Variants of a minibinder against a Micrococcales PTS EIIA protein

The target is a PTS EIIA type-1 domain-containing protein from Micrococcales.

Target sequence: MTRTTEERSLGRLFRAATRRRATQPDAGTTPEPGTPITLAAPAAGTVLALHEVADAAFASGVLGPGAAVEPSDGQVVSPVTGTVVSAMPHAYGLRSDTGVEVLVHVGIDTVALGGEHFTPQVHQGQHVTAGAALVDLDLAAVAAAGYPTTVILVVTNSAEHGAVEPCADGTVEAGQPLVLVAS

Starting binder sequence: SVEERSREYERRINALVARVKEALKDIPGALEASLFLELLRQNKDVERKLGIGEAIYKKFSKYFNEDQKKLFNELLDLIEEFVEFLEEEEAKRQ

The two are predicted to dock like this:
Amino acid sequence: MTRTTEERSLGRLFRAATRRRATQPDAGTTPEPGTPITLAAPAAGTVLALHEVADAAFASGVLGPGAAVEPSDGQVVSPVTGTVVSAMPHAYGLRSDTGVEVLVHVGIDTVALGGEHFTPQVHQGQHVTAGAALVDLDLAAVAAAGYPTTVILVVTNSAEHGAVEPCADGTVEAGQPLVLVAS
Amino acid sequence: SVEERSREYERRINALVARVKEALKDIPGALEASLFLELLRQNKDVERKLGIGEAIYKKFSKYFNEDQKKLFNELLDLIEEFVEFLEEEEAKRQ
Repeated sequence: MTRTTEERSLGRLFRAATRRRATQPDAGTTPEPGTPITLAAPAAGTVLALHEVADAAFASGVLGPGAAVEPSDGQVVSPVTGTVVSAMPHAYGLRSDTGVEVLVHVGIDTVALGGEHFTPQVHQGQHVTAGAALVDLDLAAVAAAGYPTTVILVVTNSAEHGAVEPCADGTVEAGQPLVLVAS
Repeated sequence: SVEERSREYERRINALVARVKEALKDIPGALEASLFLELLRQNKDVERKLGIGEAIYKKFSKYFNEDQKKLFNELLDLIEEFVEFLEEEEAKRQ
């Protein structure tokens, strides 16, 4: 079984390299960009680059580009003005009014808590403004249960948009600009 | 047509994703796996679908029984078949 997965990974790598070489346009021909779309920090705390996140799926970028925050308090907020398209205690999928789709993932492996220590503030289908509360978590309890509390923000439809780049480092407050999405 | 064949691949992938979600509903981390499967389904980039599928397998396959592994690999094989189909069609235009 493990060889099958490895064989697919190598095949994918070779195909991507071949496709990139044959079809990748040269630099210098991009449409005039509009105003970048700003995604707000979903939590207050210390900014991490995605590759620093202790979860290989997120750190690899396969789920999308973005950034993360090591939170200093338990309030998690929406990075966008838009609609909650999926909601679990520890994870929120949102689609902005501008068409940017994001995932806010609260903690690492925190699905195992079954919602314990999380108090959701929204439901699927709800429209929210950027900065609106999504969930409150008890940071100390989640950490005491043995789970990292890292809050991860990724753009899941980045192929439909321009470059996605972090725009903050160091310490951030919830609602402060964290990620820019070119249009 | 390439477009009709692509829509057929997408219908087959969507159906298999639904079967995988049901088959995995009781594993540890089922809700997380279901979330990532939905991201896979919605992604228009077929290479990205495959990458997401492989990430799910790496993260969760330690919880799969034999039947679940077989079904998941059917999904990965189908997505890879779609990638190969698109590569072949691209080569014909060159």

Every structure and binding outcome here comes from prediction, not measurement.

Step 1 mutates Q to K at position 42, in the binder's second helix. The binder carrying K42 is predicted to outperform the starting design. Q42 only grazes target E101, whereas the positively charged lysine forms a salt bridge with it. That pairing probably accounts for the gain, though nearby packing also rearranges. This variant becomes the parent, the design on which further mutations are made.

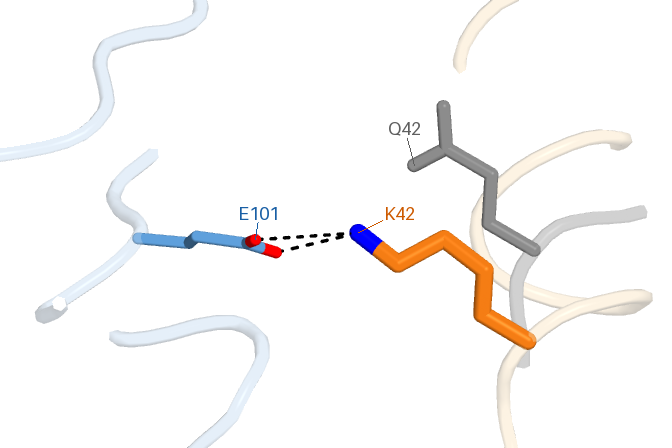
Q to K at binder position 42 beside target E101, with the old side chain in gray, the new one in orange and the target residue in blue. These views use one predicted model apiece and draw its polar contacts as dashes; the discussion ignores those that don't recur across predictions.

Step 2 mutates E to K at position 32, also in helix 2. The variant's predicted binding falls far below the parent's. E32 hydrogen-bonds to target H90 and H105 and rests against M88 and H90. With lysine, the binder cannot be placed reliably on the target, so its contacts are unknown. A likely reason is that the histidines favor a hydrogen-bond acceptor, which the lysine side chain cannot supply. The parent keeps E32.

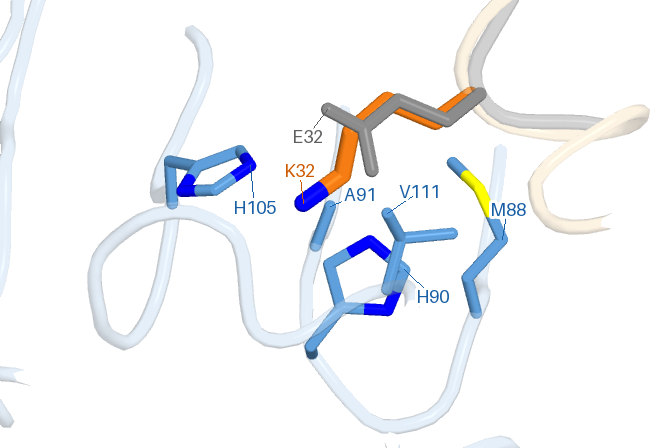
E to K at position 32, laid onto the parent's pose, with target M88, H90, A91, H105 and V111.

Step 3, E to Q at position 84 in helix 4, is expected to leave the binder about as able to bind as before. E84 forms a salt bridge with target R3, while the neutral glutamine hardly reaches it. This charge pair appears to contribute little, and the parent stays.

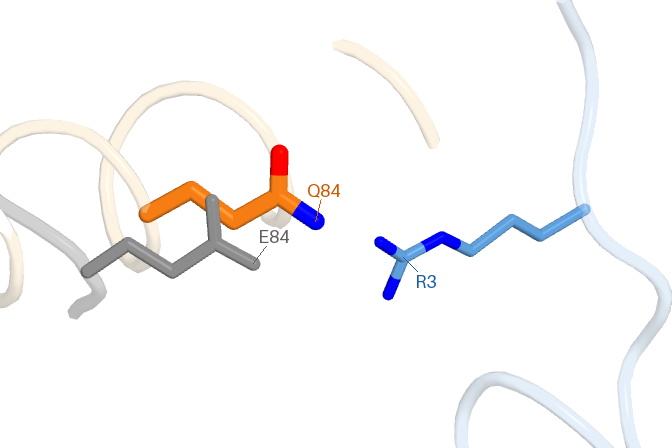
E to Q at position 84, with target R3.

Step 4 mutates N to K at position 73 in helix 4, and the prediction suggests essentially unchanged binding. N73 lies against target R8 and hydrogen-bonds to it, but K73 finds no lasting partner. The pose shifts, breaking the salt bridges from binder E47 and E54 to target R19 and R12 and parting binder L76 from R8. The contacts do not explain why these losses cost so little. N73 stays.

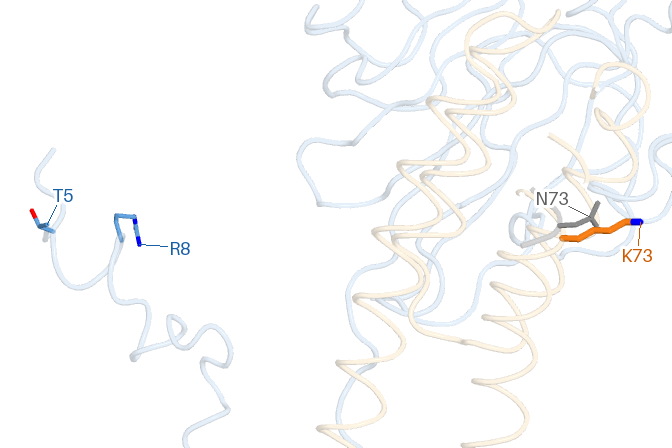
N to K at position 73, with target T5 and R8.

Step 5 mutates L to E at position 31 in helix 2. With E31, the binder outperforms the parent in modelled binding. Both side chains lie against target M88, and elsewhere binder N73 and L76 loosen their hold on target R8, so the contacts offer no clear reason for the gain. Glutamate may keep the packing through its carbon stem while presenting a tip better suited to water. E31 is carried forward.

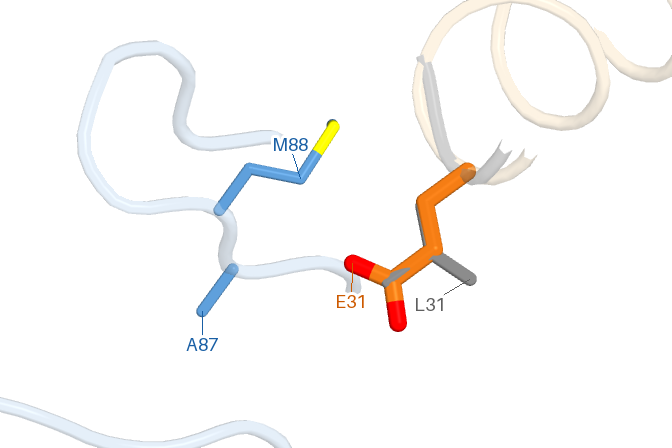
L to E at position 31, with target A87 and M88.

Step 6 mutates I to V at position 52 in helix 3. The variant's computed binding parallels the parent's. Valine is one carbon smaller but still nestles against target V62 and L63, although binder R48 loses touch with V62. Either branched, nonpolar side chain seems adequate for this hydrophobic patch. The parent retains I52.

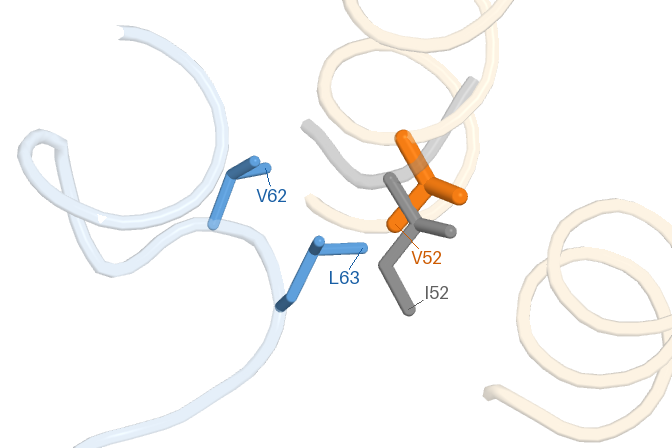
I to V at position 52, with target V62 and L63.

Step 7, L to I at position 39 in helix 2, is predicted to leave the binder better able to bind. L39 contacts target T156, and I39 reaches both T156 and L63. The pose shifts, bringing binder E32, L35 and K44 against target H105, L103 and E160, respectively. Isoleucine branches closer to the backbone, a shape that may let the helix seat more snugly. I39 joins the parent.

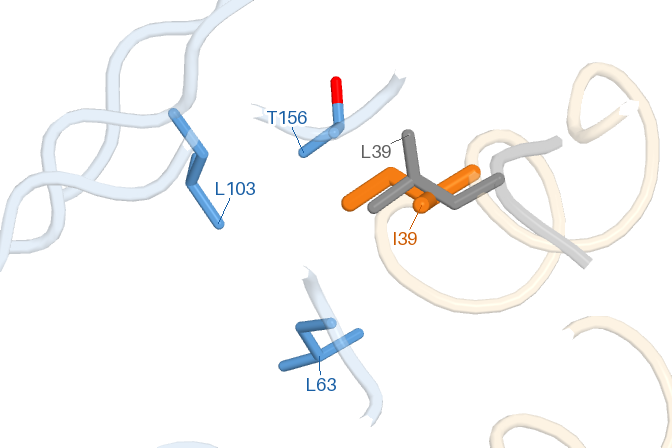
L to I at position 39, with target L63, L103 and T156.

Step 8 mutates K to H at position 59 in helix 3, and the calculation suggests poorer binding. K59 forms salt bridges with target D55 and D109. Histidine, shorter and mostly neutral, manages only a hydrogen bond to D55. Other contacts rearrange too, with binder F36 leaving target F58. The likeliest cause is the loss of a positive charge that reaches both aspartates. K59 stays.

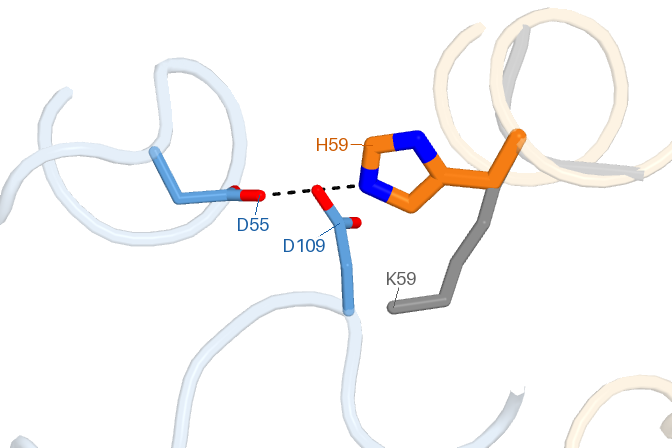
K to H at position 59, with the parent laid onto the new pose beside target D55 and D109.

Step 9 mutates E to D at position 32. The binder carrying D32 is predicted to bind better than the parent. Aspartate keeps the hydrogen bonds to target H90 and H105 and the packing against H105 and V111, while binder L50 gains contact with target R12. Since the local partners are the same, the reason is uncertain, but a shorter, less flexible side chain may hold the carboxylate in place more easily. D32 is carried forward.

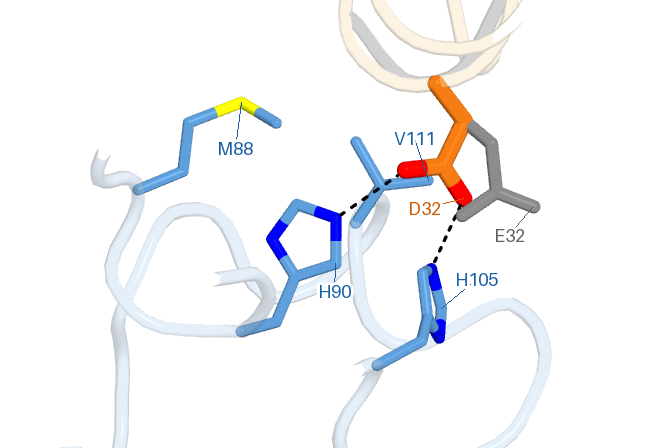
E to D at position 32, with the parent laid onto the new pose beside target M88, H90, H105 and V111.

Step 10 mutates I to R at position 52. In modelled binding, the variant underperforms the parent by a wide margin. Arginine still lies against target V62 and L63 and adds hydrogen bonds to the backbone of V62, L63 and T156. However, binder N43 loses its own bond to T156, and binder R48 moves from V62 to target S158 and A159. Burying a bulky, charged group on a nonpolar patch probably costs more than the new bonds repay. I52 stays.

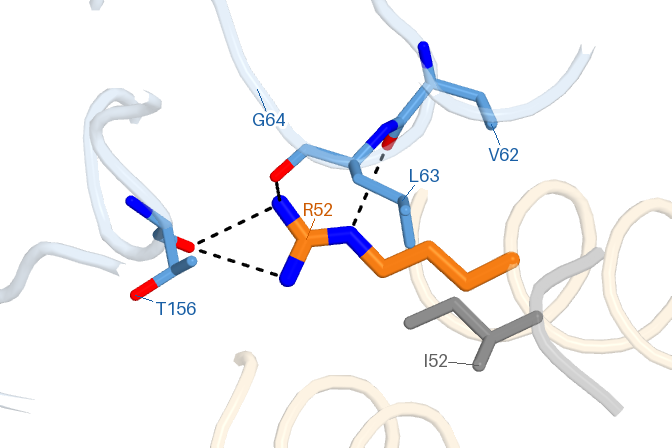
I to R at position 52, with target V62, L63, G64 and T156.

Step 11, E to D at position 74 in helix 4, is expected to leave binding about where it is. E74 merely brushes target T2, and the shorter aspartate has no persistent contact. Binder D77 also loses its hydrogen bond to the backbone of target R3. Position 74 seems too peripheral for side-chain length to matter, and the parent is unchanged.

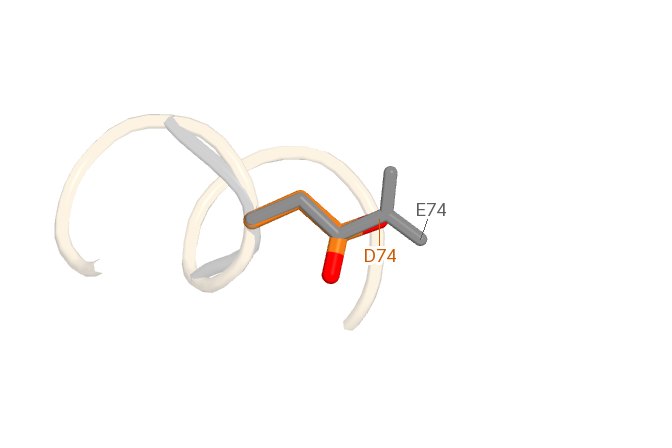
E to D at position 74, with the parent laid onto the new pose and no target residue near enough to draw.

Step 12 mutates D to V at position 32, and the prediction points to much poorer binding. Valine still touches target V111, but its nonpolar side chain cannot make aspartate's hydrogen bonds to H90 and H105. The bond from binder D77 to target R3 also goes, but that loss is tolerated in step 11, which implicates the histidine bonds. The parent keeps D32.

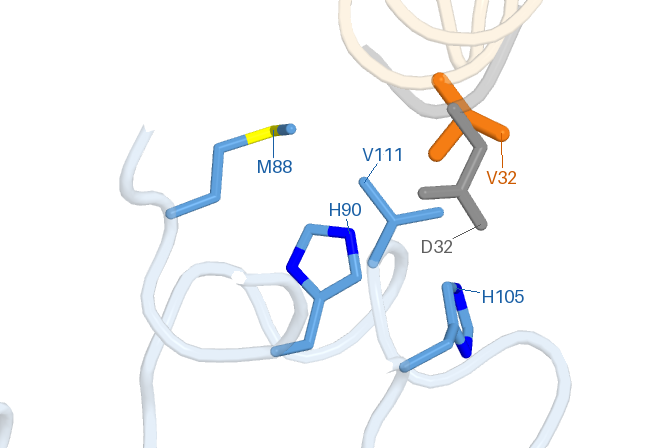
D to V at position 32, with target M88, H90, H105 and V111.

Step 13 mutates K to L at position 70 in helix 4. With L70, the binder roughly matches the parent in computed binding. The lysine has no stable partner on the target, and leucine only skims target T2. Added hydrophobicity apparently earns nothing with so little surface to cover. K70 stays.

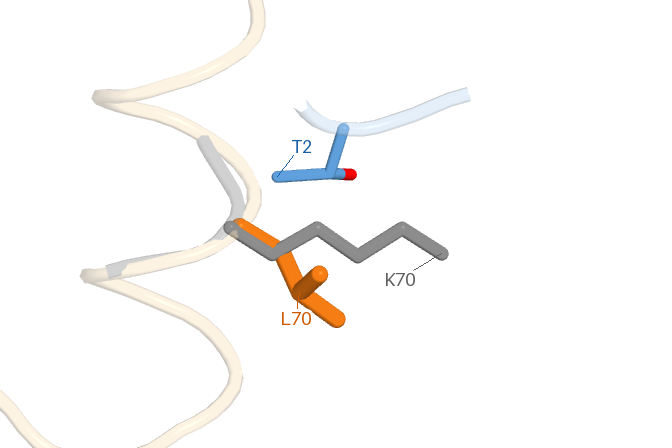
K to L at position 70, with target T2.

Step 14 mutates E to M at position 87 in helix 4. The variant's predicted binding is on a par with the parent's. Methionine preserves the packing against target R15 but gives up the salt bridges to R15 and R19. As at position 84, these charge pairs seem dispensable, perhaps because water competes for them. The mutation is not kept.

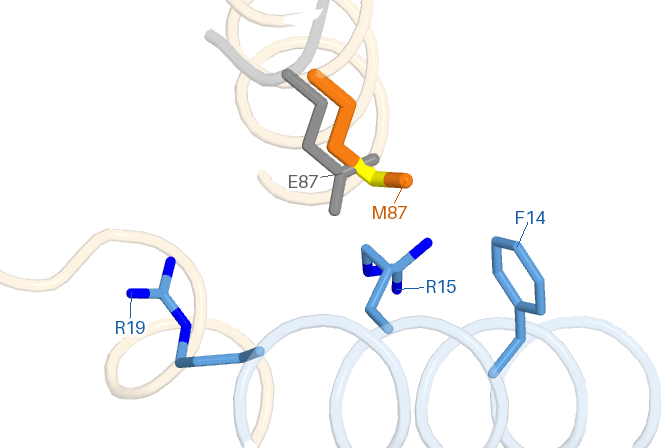
E to M at position 87, with target F14, R15 and R19.

Step 15, D to S at position 32, is predicted to leave the binder far less able to bind. Serine retains the hydrogen bond to target H90 and the contact with V111 but no longer engages H105, and binder L50 parts from target R12. A small polar group appears insufficient. Taken together, the variants at this position suggest a need for a carboxylate that engages both histidines. D32 stays.

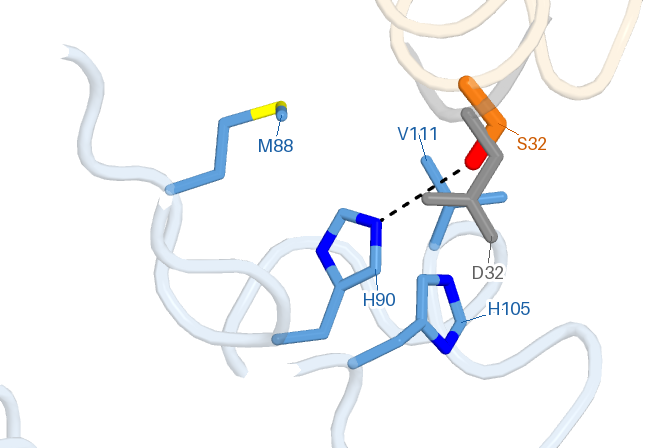
D to S at position 32, with target M88, H90, H105 and V111.

Step 16 mutates K to M at position 59, and the calculation suggests much weaker binding. Methionine resembles lysine in shape but has no charge, so the salt bridges to target D55 and D109 give way to glancing contact with D55 and A57. Binder N43, D77 and E84 also lose polar contacts. As with histidine, the missing positive charge is the probable cause. K59 stays.

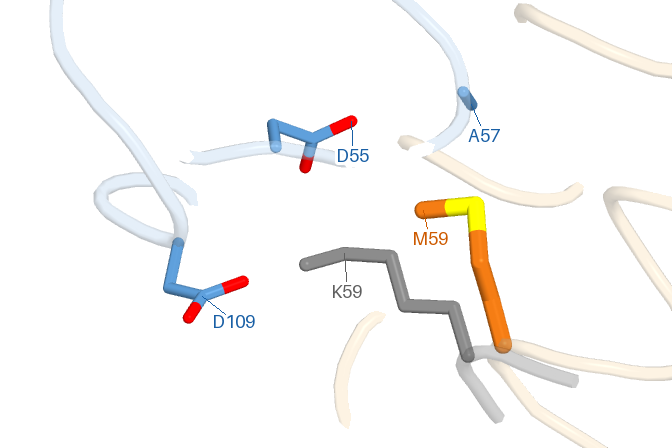
K to M at position 59, with target D55, A57 and D109.

The best design is the parent from step 9, which combines L to E at position 31, E to D at position 32, L to I at position 39 and Q to K at position 42. It is predicted to bind far better than the start, and its interface is modelled with confidence.

Final binder sequence: SVEERSREYERRINALVARVKEALKDIPGAEDASLFLEILRKNKDVERKLGIGEAIYKKFSKYFNEDQKKLFNELLDLIEEFVEFLEEEEAKRQ

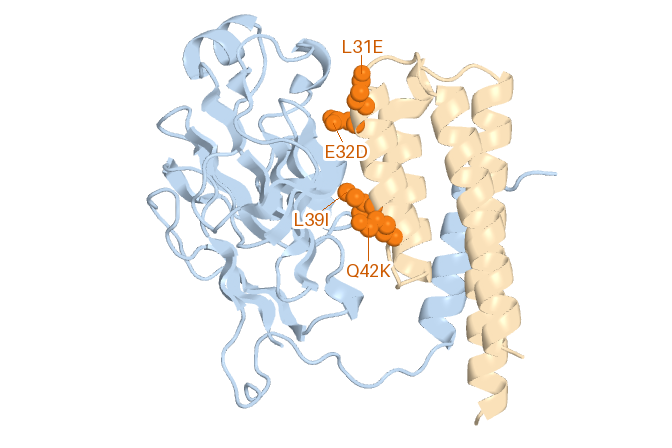
The final complex, with the target in pale blue, the binder in pale orange and the side chains that differ from the start as orange spheres.

Against this target, the predictions favor two charged anchors on the binder. One is a carboxylate at position 32, preferably aspartate, for target H90 and H105. The other is a lysine at position 59 for target D55 and D109. They also favor branched, nonpolar side chains around target V62, L63 and T156, with isoleucine at position 39 and isoleucine or valine at 52. A lysine at 42 facing target E101 helps, as does a glutamate at 31, for less clear reasons. Binder L35 and F36 add hydrophobic packing, though no step tests them.

Helix 4 lines the target's arginine-rich N-terminal stretch, yet the single mutations at positions 70, 73, 74, 84 and 87 hardly move predicted binding. The changes to avoid, by these predictions, are removing or reversing the negative charge at 32, removing the positive charge at 59, and placing arginine on the hydrophobic patch at 52, even though it adds hydrogen bonds.